The target is the ribosome silencing factor of an unclassified Marinicella.

Target sequence: MQKIKQLTEETTKAVHHIILESLEDAKAQEITVLDVSHLTSITDHMIICNGTSARHMHSMAKKVIDAIRESGFHIMTTEGFGSSDWLIVDCGDAVVHIMSKDSRGFYHLEGLWDIKLAAE

Starting binder, a 64-residue minibinder: QKKKLKRLKAIKNQLKPKFKKLKKKAKERGVNPPVRRTLKLMAAAIEEFEEMIEEVEEEIEEEQ

Every structure and every effect on binding described here is computed, and none has been measured.

The first candidate carries K3N, P34A and E48K, a set predicted to be strongly deleterious relative to the starting binder, which remains the baseline (the best design so far). In binder helix 2, P34 rests against target E79, G80, W86 and I88, and alanine keeps only the latter two. Binder E48 hydrogen-bonds to target S41, whereas lysine reverses the charge and hardly reaches it. K3N removes only a faint contact with target E120, so the helix 2 mutations are the likelier causes.

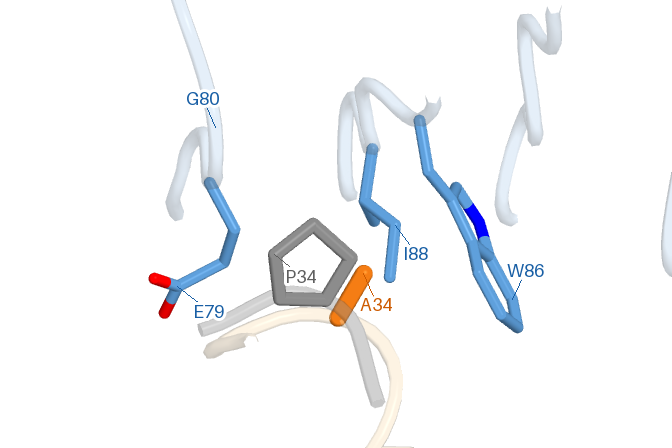
P34A beside target E79, G80, W86 and I88, with the old side chain in gray, the new one in orange and target residues in blue. Only one of the repeated predictions is pictured each time, with dashes for its possible hydrogen bonds; the text follows the consensus of the predictions, so the two can differ.

L22V with T38Y is predicted to be deleterious and is dropped. In helix 1, the shorter valine keeps target L112 but loses Y107. Tyrosine at binder position 38 reaches much further than threonine, meeting target M46, W86, H97, L109 and L112 and hydrogen-bonding to W113. However, binder M42 loses target L112 and binder P33 loses target E79, so the large ring may disturb its neighbors.

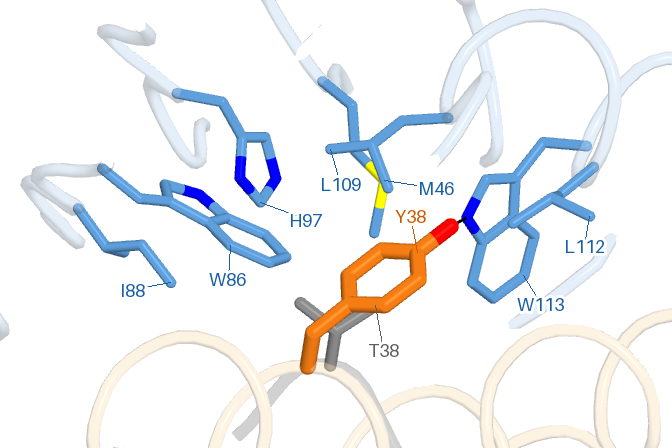
T38Y among target M46, W86, H97, L109, L112 and W113.

For K18I, R29K and N32L together, the prediction is strongly deleterious, and the complex can no longer be modelled reliably. In the baseline, binder K18 hydrogen-bonds to the backbone of target G111, which an isoleucine side chain cannot do. Binder R29 forms a salt bridge with target D102, while N32, in the binder's loop, only grazes the target. The cost cannot be divided among these mutations.

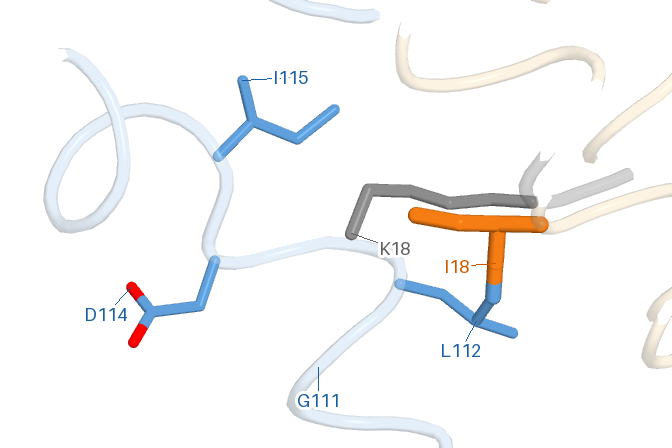
K18I near target G111, L112, D114 and I115.

The helix 1 pair R7Y and Q14Y is predicted to be deleterious. Position 7 merely trades a weak contact with target L117 for one with H38. Y14 gives up glutamine's hydrogen bond to the backbone of target K116 and bonds to the backbones of G111 and D114 instead. Binder K18 loses its own hold on target G111 and I115, suggesting that the tyrosine competes with it.

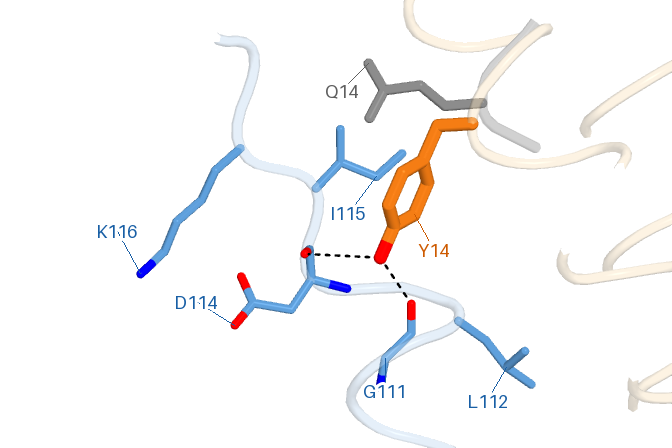
Q14Y alongside target G111, D114, I115 and K116.

Combining I11V with M42L is predicted to be neutral, so the baseline stands. Binder V11 still lies against target I115 and L117, and binder L42 against target L112 and W113. Binder L15 loses target W113, while binder E48 gains a hydrogen bond to target T40. These conservative swaps preserve the hydrophobic character of both sites, which probably explains the tolerance.

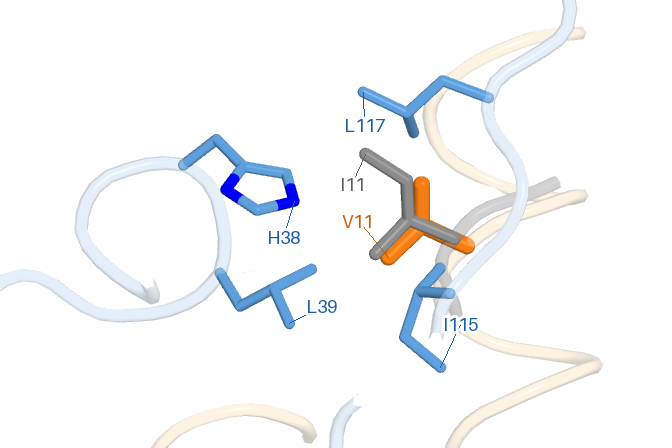
I11V with target H38, L39, I115 and L117.

A candidate with V35R, L41V and E48H is predicted to be strongly deleterious. Binder R35 keeps target W86, adding a bond to its backbone and contact with I88. Binder L41 touches target T40, I42, M46 and W113, but the smaller valine reaches only I42 and W113. Histidine at binder position 48 loses the hydrogen bonding to target S41. That loss, shared with E48K, may outweigh what the arginine adds.

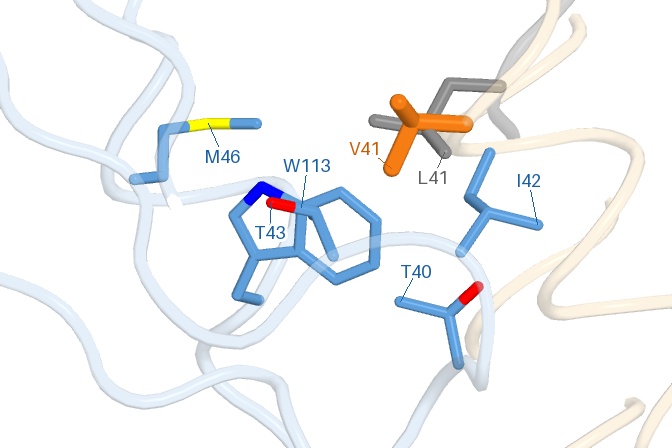
L41V facing target T40, I42, M46 and W113.

E28P, L41F and A45G are jointly predicted to be strongly deleterious, leaving no trustworthy model of the complex. In the baseline, binder E28 touches target F106, and binder L41 and A45 both touch target W113. Proline lacks the backbone NH needed for helical hydrogen bonding, and glycine adds flexibility, so both helices may suffer. Phenylalanine may also be too bulky for position 41.

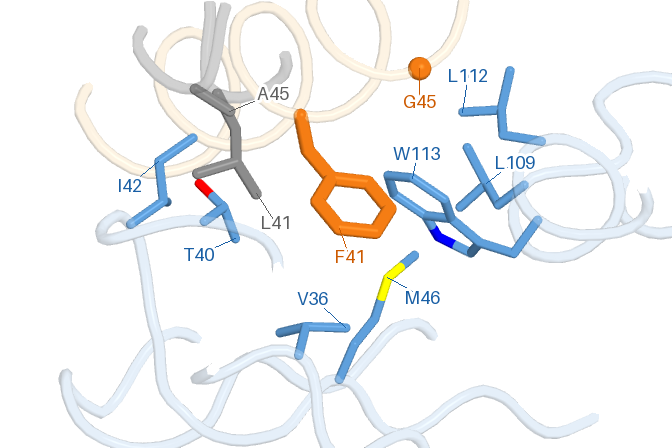
L41F and A45G near target T40, I42, M46 and W113.

The prediction for K25V, P34H and L41W is also strongly deleterious, again without a dependable placement of the binder. Valine cannot reproduce the side-chain hydrogen bond from binder K25 to the backbone of target F106. Histidine and tryptophan put larger rings at positions that already touch the target. Crowding is plausible, but there are no new contacts with which to test that idea.

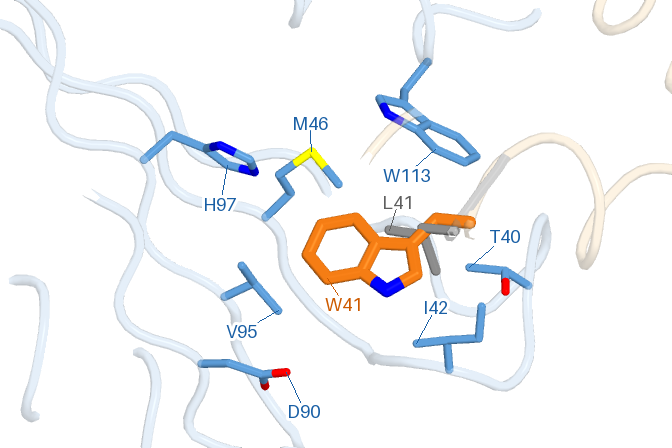
L41W with target T40, I42, M46, V95, H97 and W113.

P33S with R37H is predicted to be beneficial, and this candidate becomes the baseline. At the start of helix 2, binder P33 simply touches target E79. Serine keeps that contact and adds hydrogen bonds to E79 and the backbone of G80. Binder H37 retains arginine's contacts with target E79 and I88, and replaces the salt bridge to D90 with a hydrogen bond. Further along, binder A44 gains target I42, and binder E48 bonds to target T40. Both new side chains can donate hydrogen bonds, which should suit this acidic patch, though neither is tested alone.

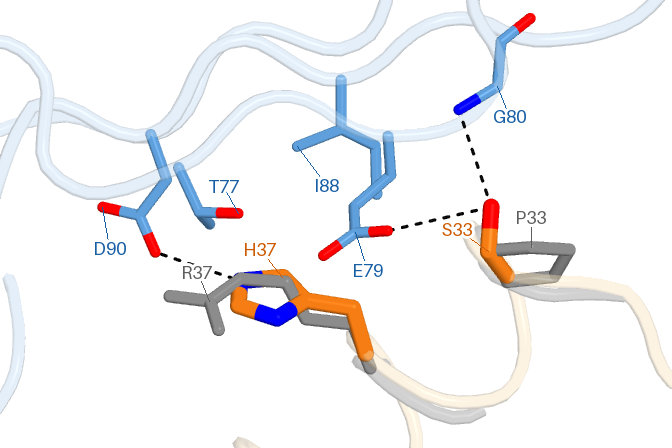
R37H and P33S opposite target E79, G80, I88 and D90.

Against this new baseline, K6I plus E28M is predicted to be neutral and is not kept. Binder position 6 has no lasting contact with the target as either residue. M28 leans on target F106 just as glutamate does, which suggests that this contact uses the side chain's carbon atoms and does not need its charge.

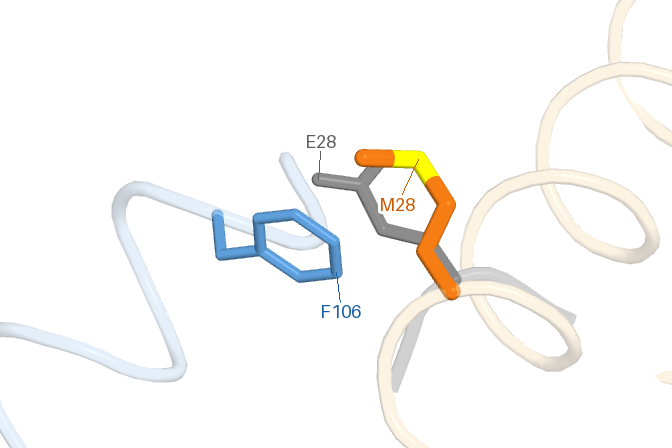
E28M next to target F106.

Introducing P34Y and T38N is predicted to be strongly deleterious. Binder Y34 keeps target W86 and I88 and hydrogen-bonds to D85, but loses E79 and G80. Its neighbor S33 also loses the bond to the backbone of target G80. Binder N38 touches target W86 as threonine does. The bulky tyrosine may unsettle the start of helix 2, although a cost from asparagine cannot be excluded.

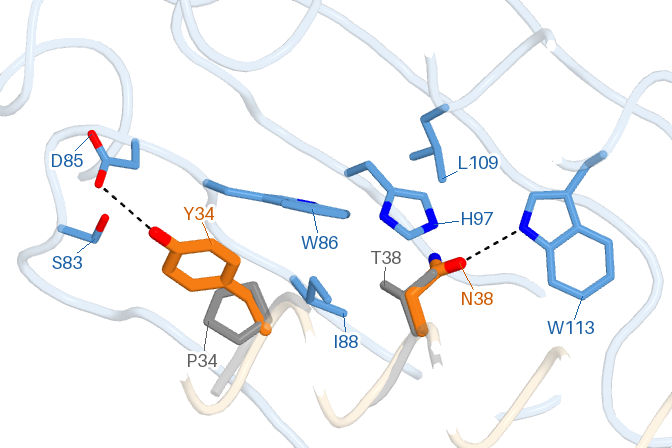
P34Y and T38N around target D85, W86 and I88.

Together, R7N, L41I and F49W are predicted to be beneficial, and all three enter the baseline. Binder N7 contacts target A118, where arginine only brushes L117. Binder L41, which by this stage touches only target I42, gives way to an isoleucine that also reaches W113. Binder W49 keeps phenylalanine's contact with target L39 and adds a hydrogen bond to its backbone, something an indole NH allows and a phenyl ring does not. Any of these gains could contribute.

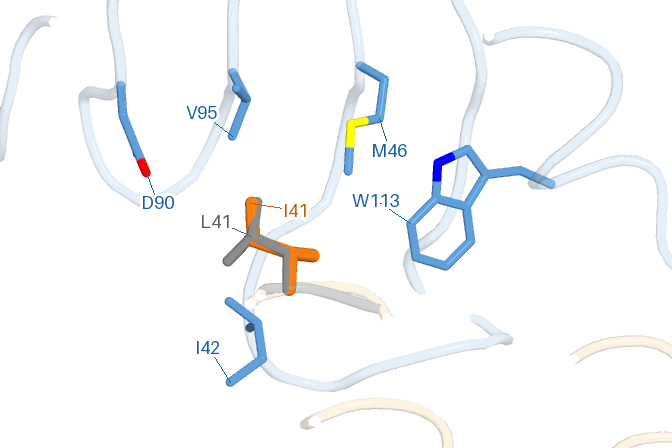
L41I near target I42, M46, V95 and W113.

K3R with K18S is predicted to be deleterious. Binder position 3 stays in marginal contact with target E120. The long K18 side chain lies across target L112 and I115 while bonding to the backbone of G111. Serine touches L112 and bonds to its backbone, but loses G111 and I115, and binder N7 lets go of target A118. The shorter reach at position 18 is the likely problem.

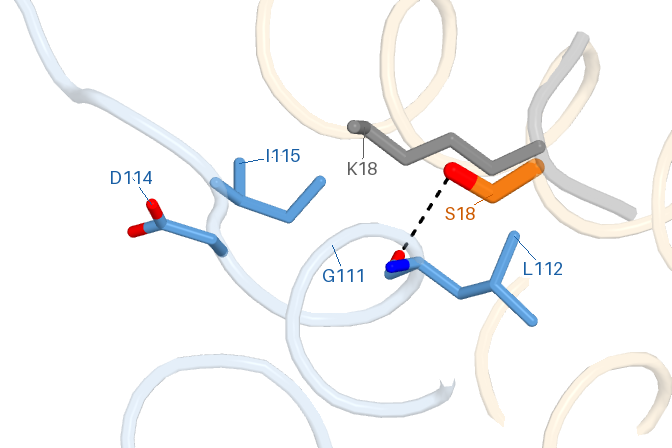
K18S with target G111, L112, D114 and I115.

A deleterious effect is predicted for K25I with E28G. Binder I25 still contacts target F106 and Y107 but lacks lysine's hydrogen bond to the F106 backbone. Binder G28 has no side chain and loses F106 altogether. Both mutations loosen the grip of helix 1 on the same target residue, and glycine may also destabilize the helix.

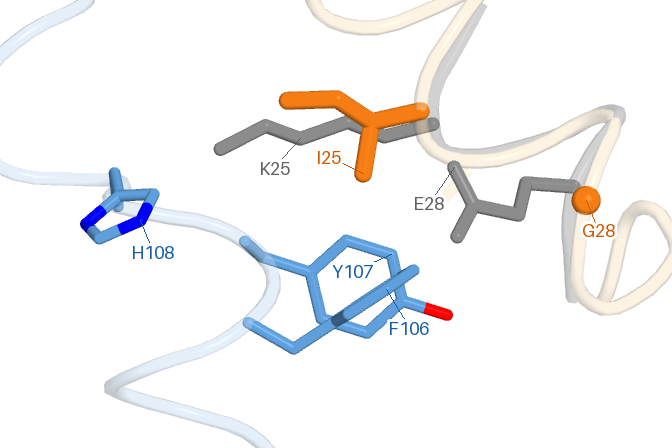
K25I and E28G beside target F106, Y107 and H108.

The combination N13D, K18S and N32P is likewise predicted to be deleterious. Binder position 13 stays clear of the target, and proline in the loop only skims target Y107, although neighboring S33 loses some contact with target E79. S18 again gives up target G111 and I115. A similar result with different companion mutations strengthens the case against serine here.

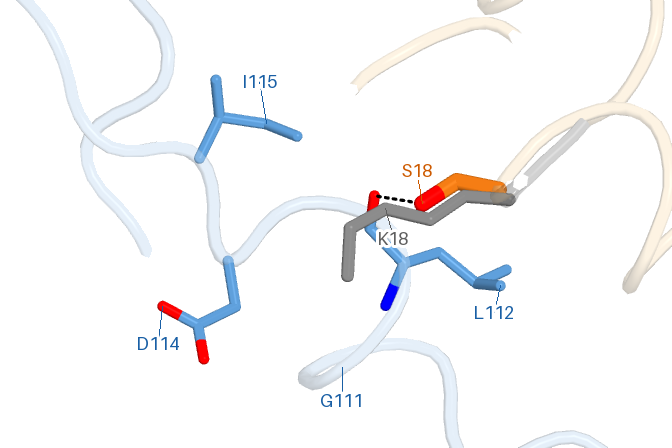
K18S in this candidate, near target G111, L112 and I115.

With K3R, K21E and M42L, the predicted effect is neutral, and the baseline is retained. Binder R3 forms a salt bridge with target E120, while position 21 makes no persistent contact with either charge. Binder L42 preserves the contacts with target L112 and W113, though binder L15 again loses W113. A salt bridge between two chain ends, which tend to be mobile, may be worth little.

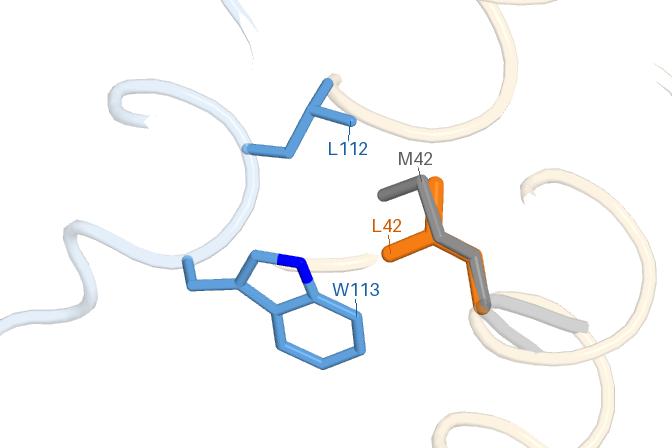
M42L against target L112 and W113.

I11M and P34S are predicted to be neutral as a pair and are not adopted. Binder M11 keeps target I115 and L117 and extends to L39, while binder L15 and K18 lose I115. Binder S34 loses target E79 and G80 but retains W86 and I88 and hydrogen-bonds to the W86 backbone. Proline is therefore not indispensable in the predictions. The new bond, or the methionine, may make up for its loss.

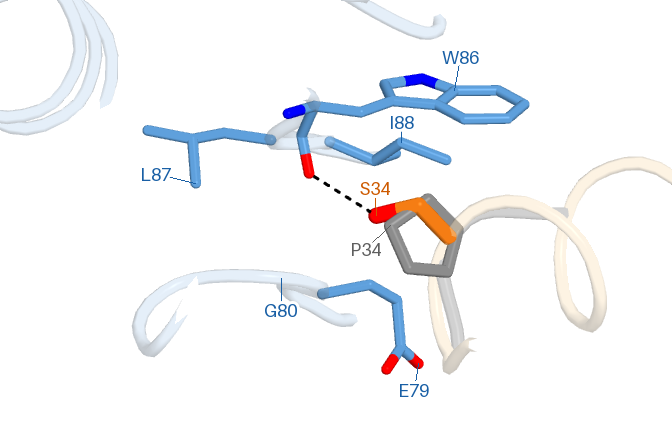
P34S among target E79, G80, W86 and I88.

The set K2R, K3R and M42L is also predicted to be neutral, leaving the baseline unchanged. Neither arginine engages the target consistently, so the salt bridge from binder R3 to target E120 does not recur. Binder L42 keeps target W113 but this time loses L112, and binder L15 once more loses W113. Leucine appears acceptable here without offering an advantage.

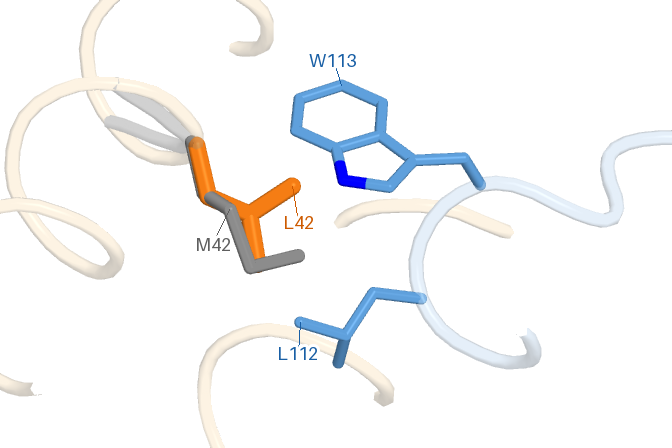
M42L in this candidate, with target L112 and W113.

K18Y, A45F and E48L are predicted to be strongly deleterious and are discarded. Binder Y18 bonds to the backbones of target Y107 and H108 instead of G111 and loses I115, while binder Q14 loses target K116. Binder F45 adds target T40 and I42 to alanine's contact with W113. Binder L48 touches target I42 but forfeits the hydrogen bonds to T40 and S41. The added hydrophobic bulk apparently does not make up for the displaced polar contacts.

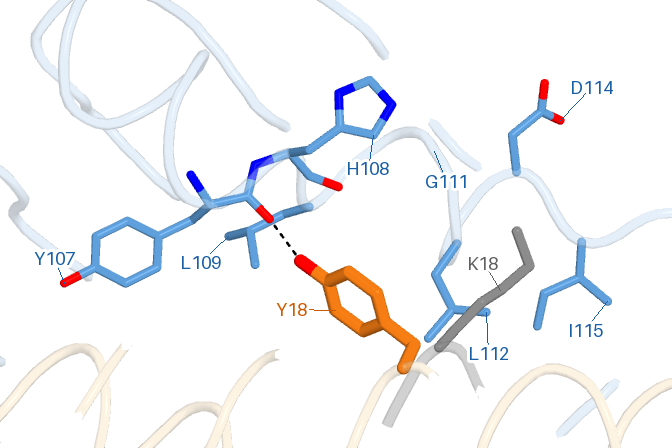
K18Y near target Y107, H108, L109, G111, L112 and I115.

The best design overall carries R7N, P33S, R37H, L41I and F49W. It is predicted to bind better than the starting binder, and its interface is modelled with confidence.

Final sequence: QKKKLKNLKAIKNQLKPKFKKLKKKAKERGVNSPVRHTLKIMAAAIEEWEEMIEEVEEEIEEEQ

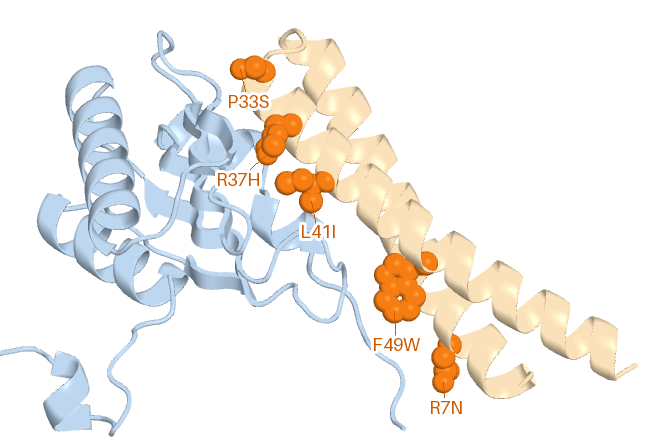
The final complex, with the target in pale blue, the binder in pale orange and side chains that differ from the start as orange spheres.

The predictions favor a binder that covers the target's hydrophobic stretch from F106 to L117 and hydrogen-bonds to the backbone around it. On helix 1, aliphatic residues at 11, 15 and 22 cover target Y107, L112, W113, I115 and L117. The long polar side chains of binder Q14, K18 and K25 reach the backbones of target K116, G111 and F106, and binder R29 pairs with target D102.

On helix 2, the predictions favor hydrogen-bond donors at 33 and 37, facing target E79, G80 and D90, and a compact proline or serine at 34, against target W86 and I88. Around target W113, they favor isoleucine at 41, methionine or leucine at 42 and alanine at 45. Binder E48 bonds to target T40 and S41, and binder W49 offers target L39 both a ring and a hydrogen bond.

Every candidate that replaces binder K18, K25 or E48 is predicted to lose ground. So is every one that puts an aromatic ring at 14, 34, 38, 41 or 45, or glycine or proline at 28, while changes at the binder's N-terminal tip bring no evident gain. Since these mutations all come in groups, the preferences are inferences, and the most consistent is to keep the existing hydrogen bonds to the target and avoid trading them for bulk.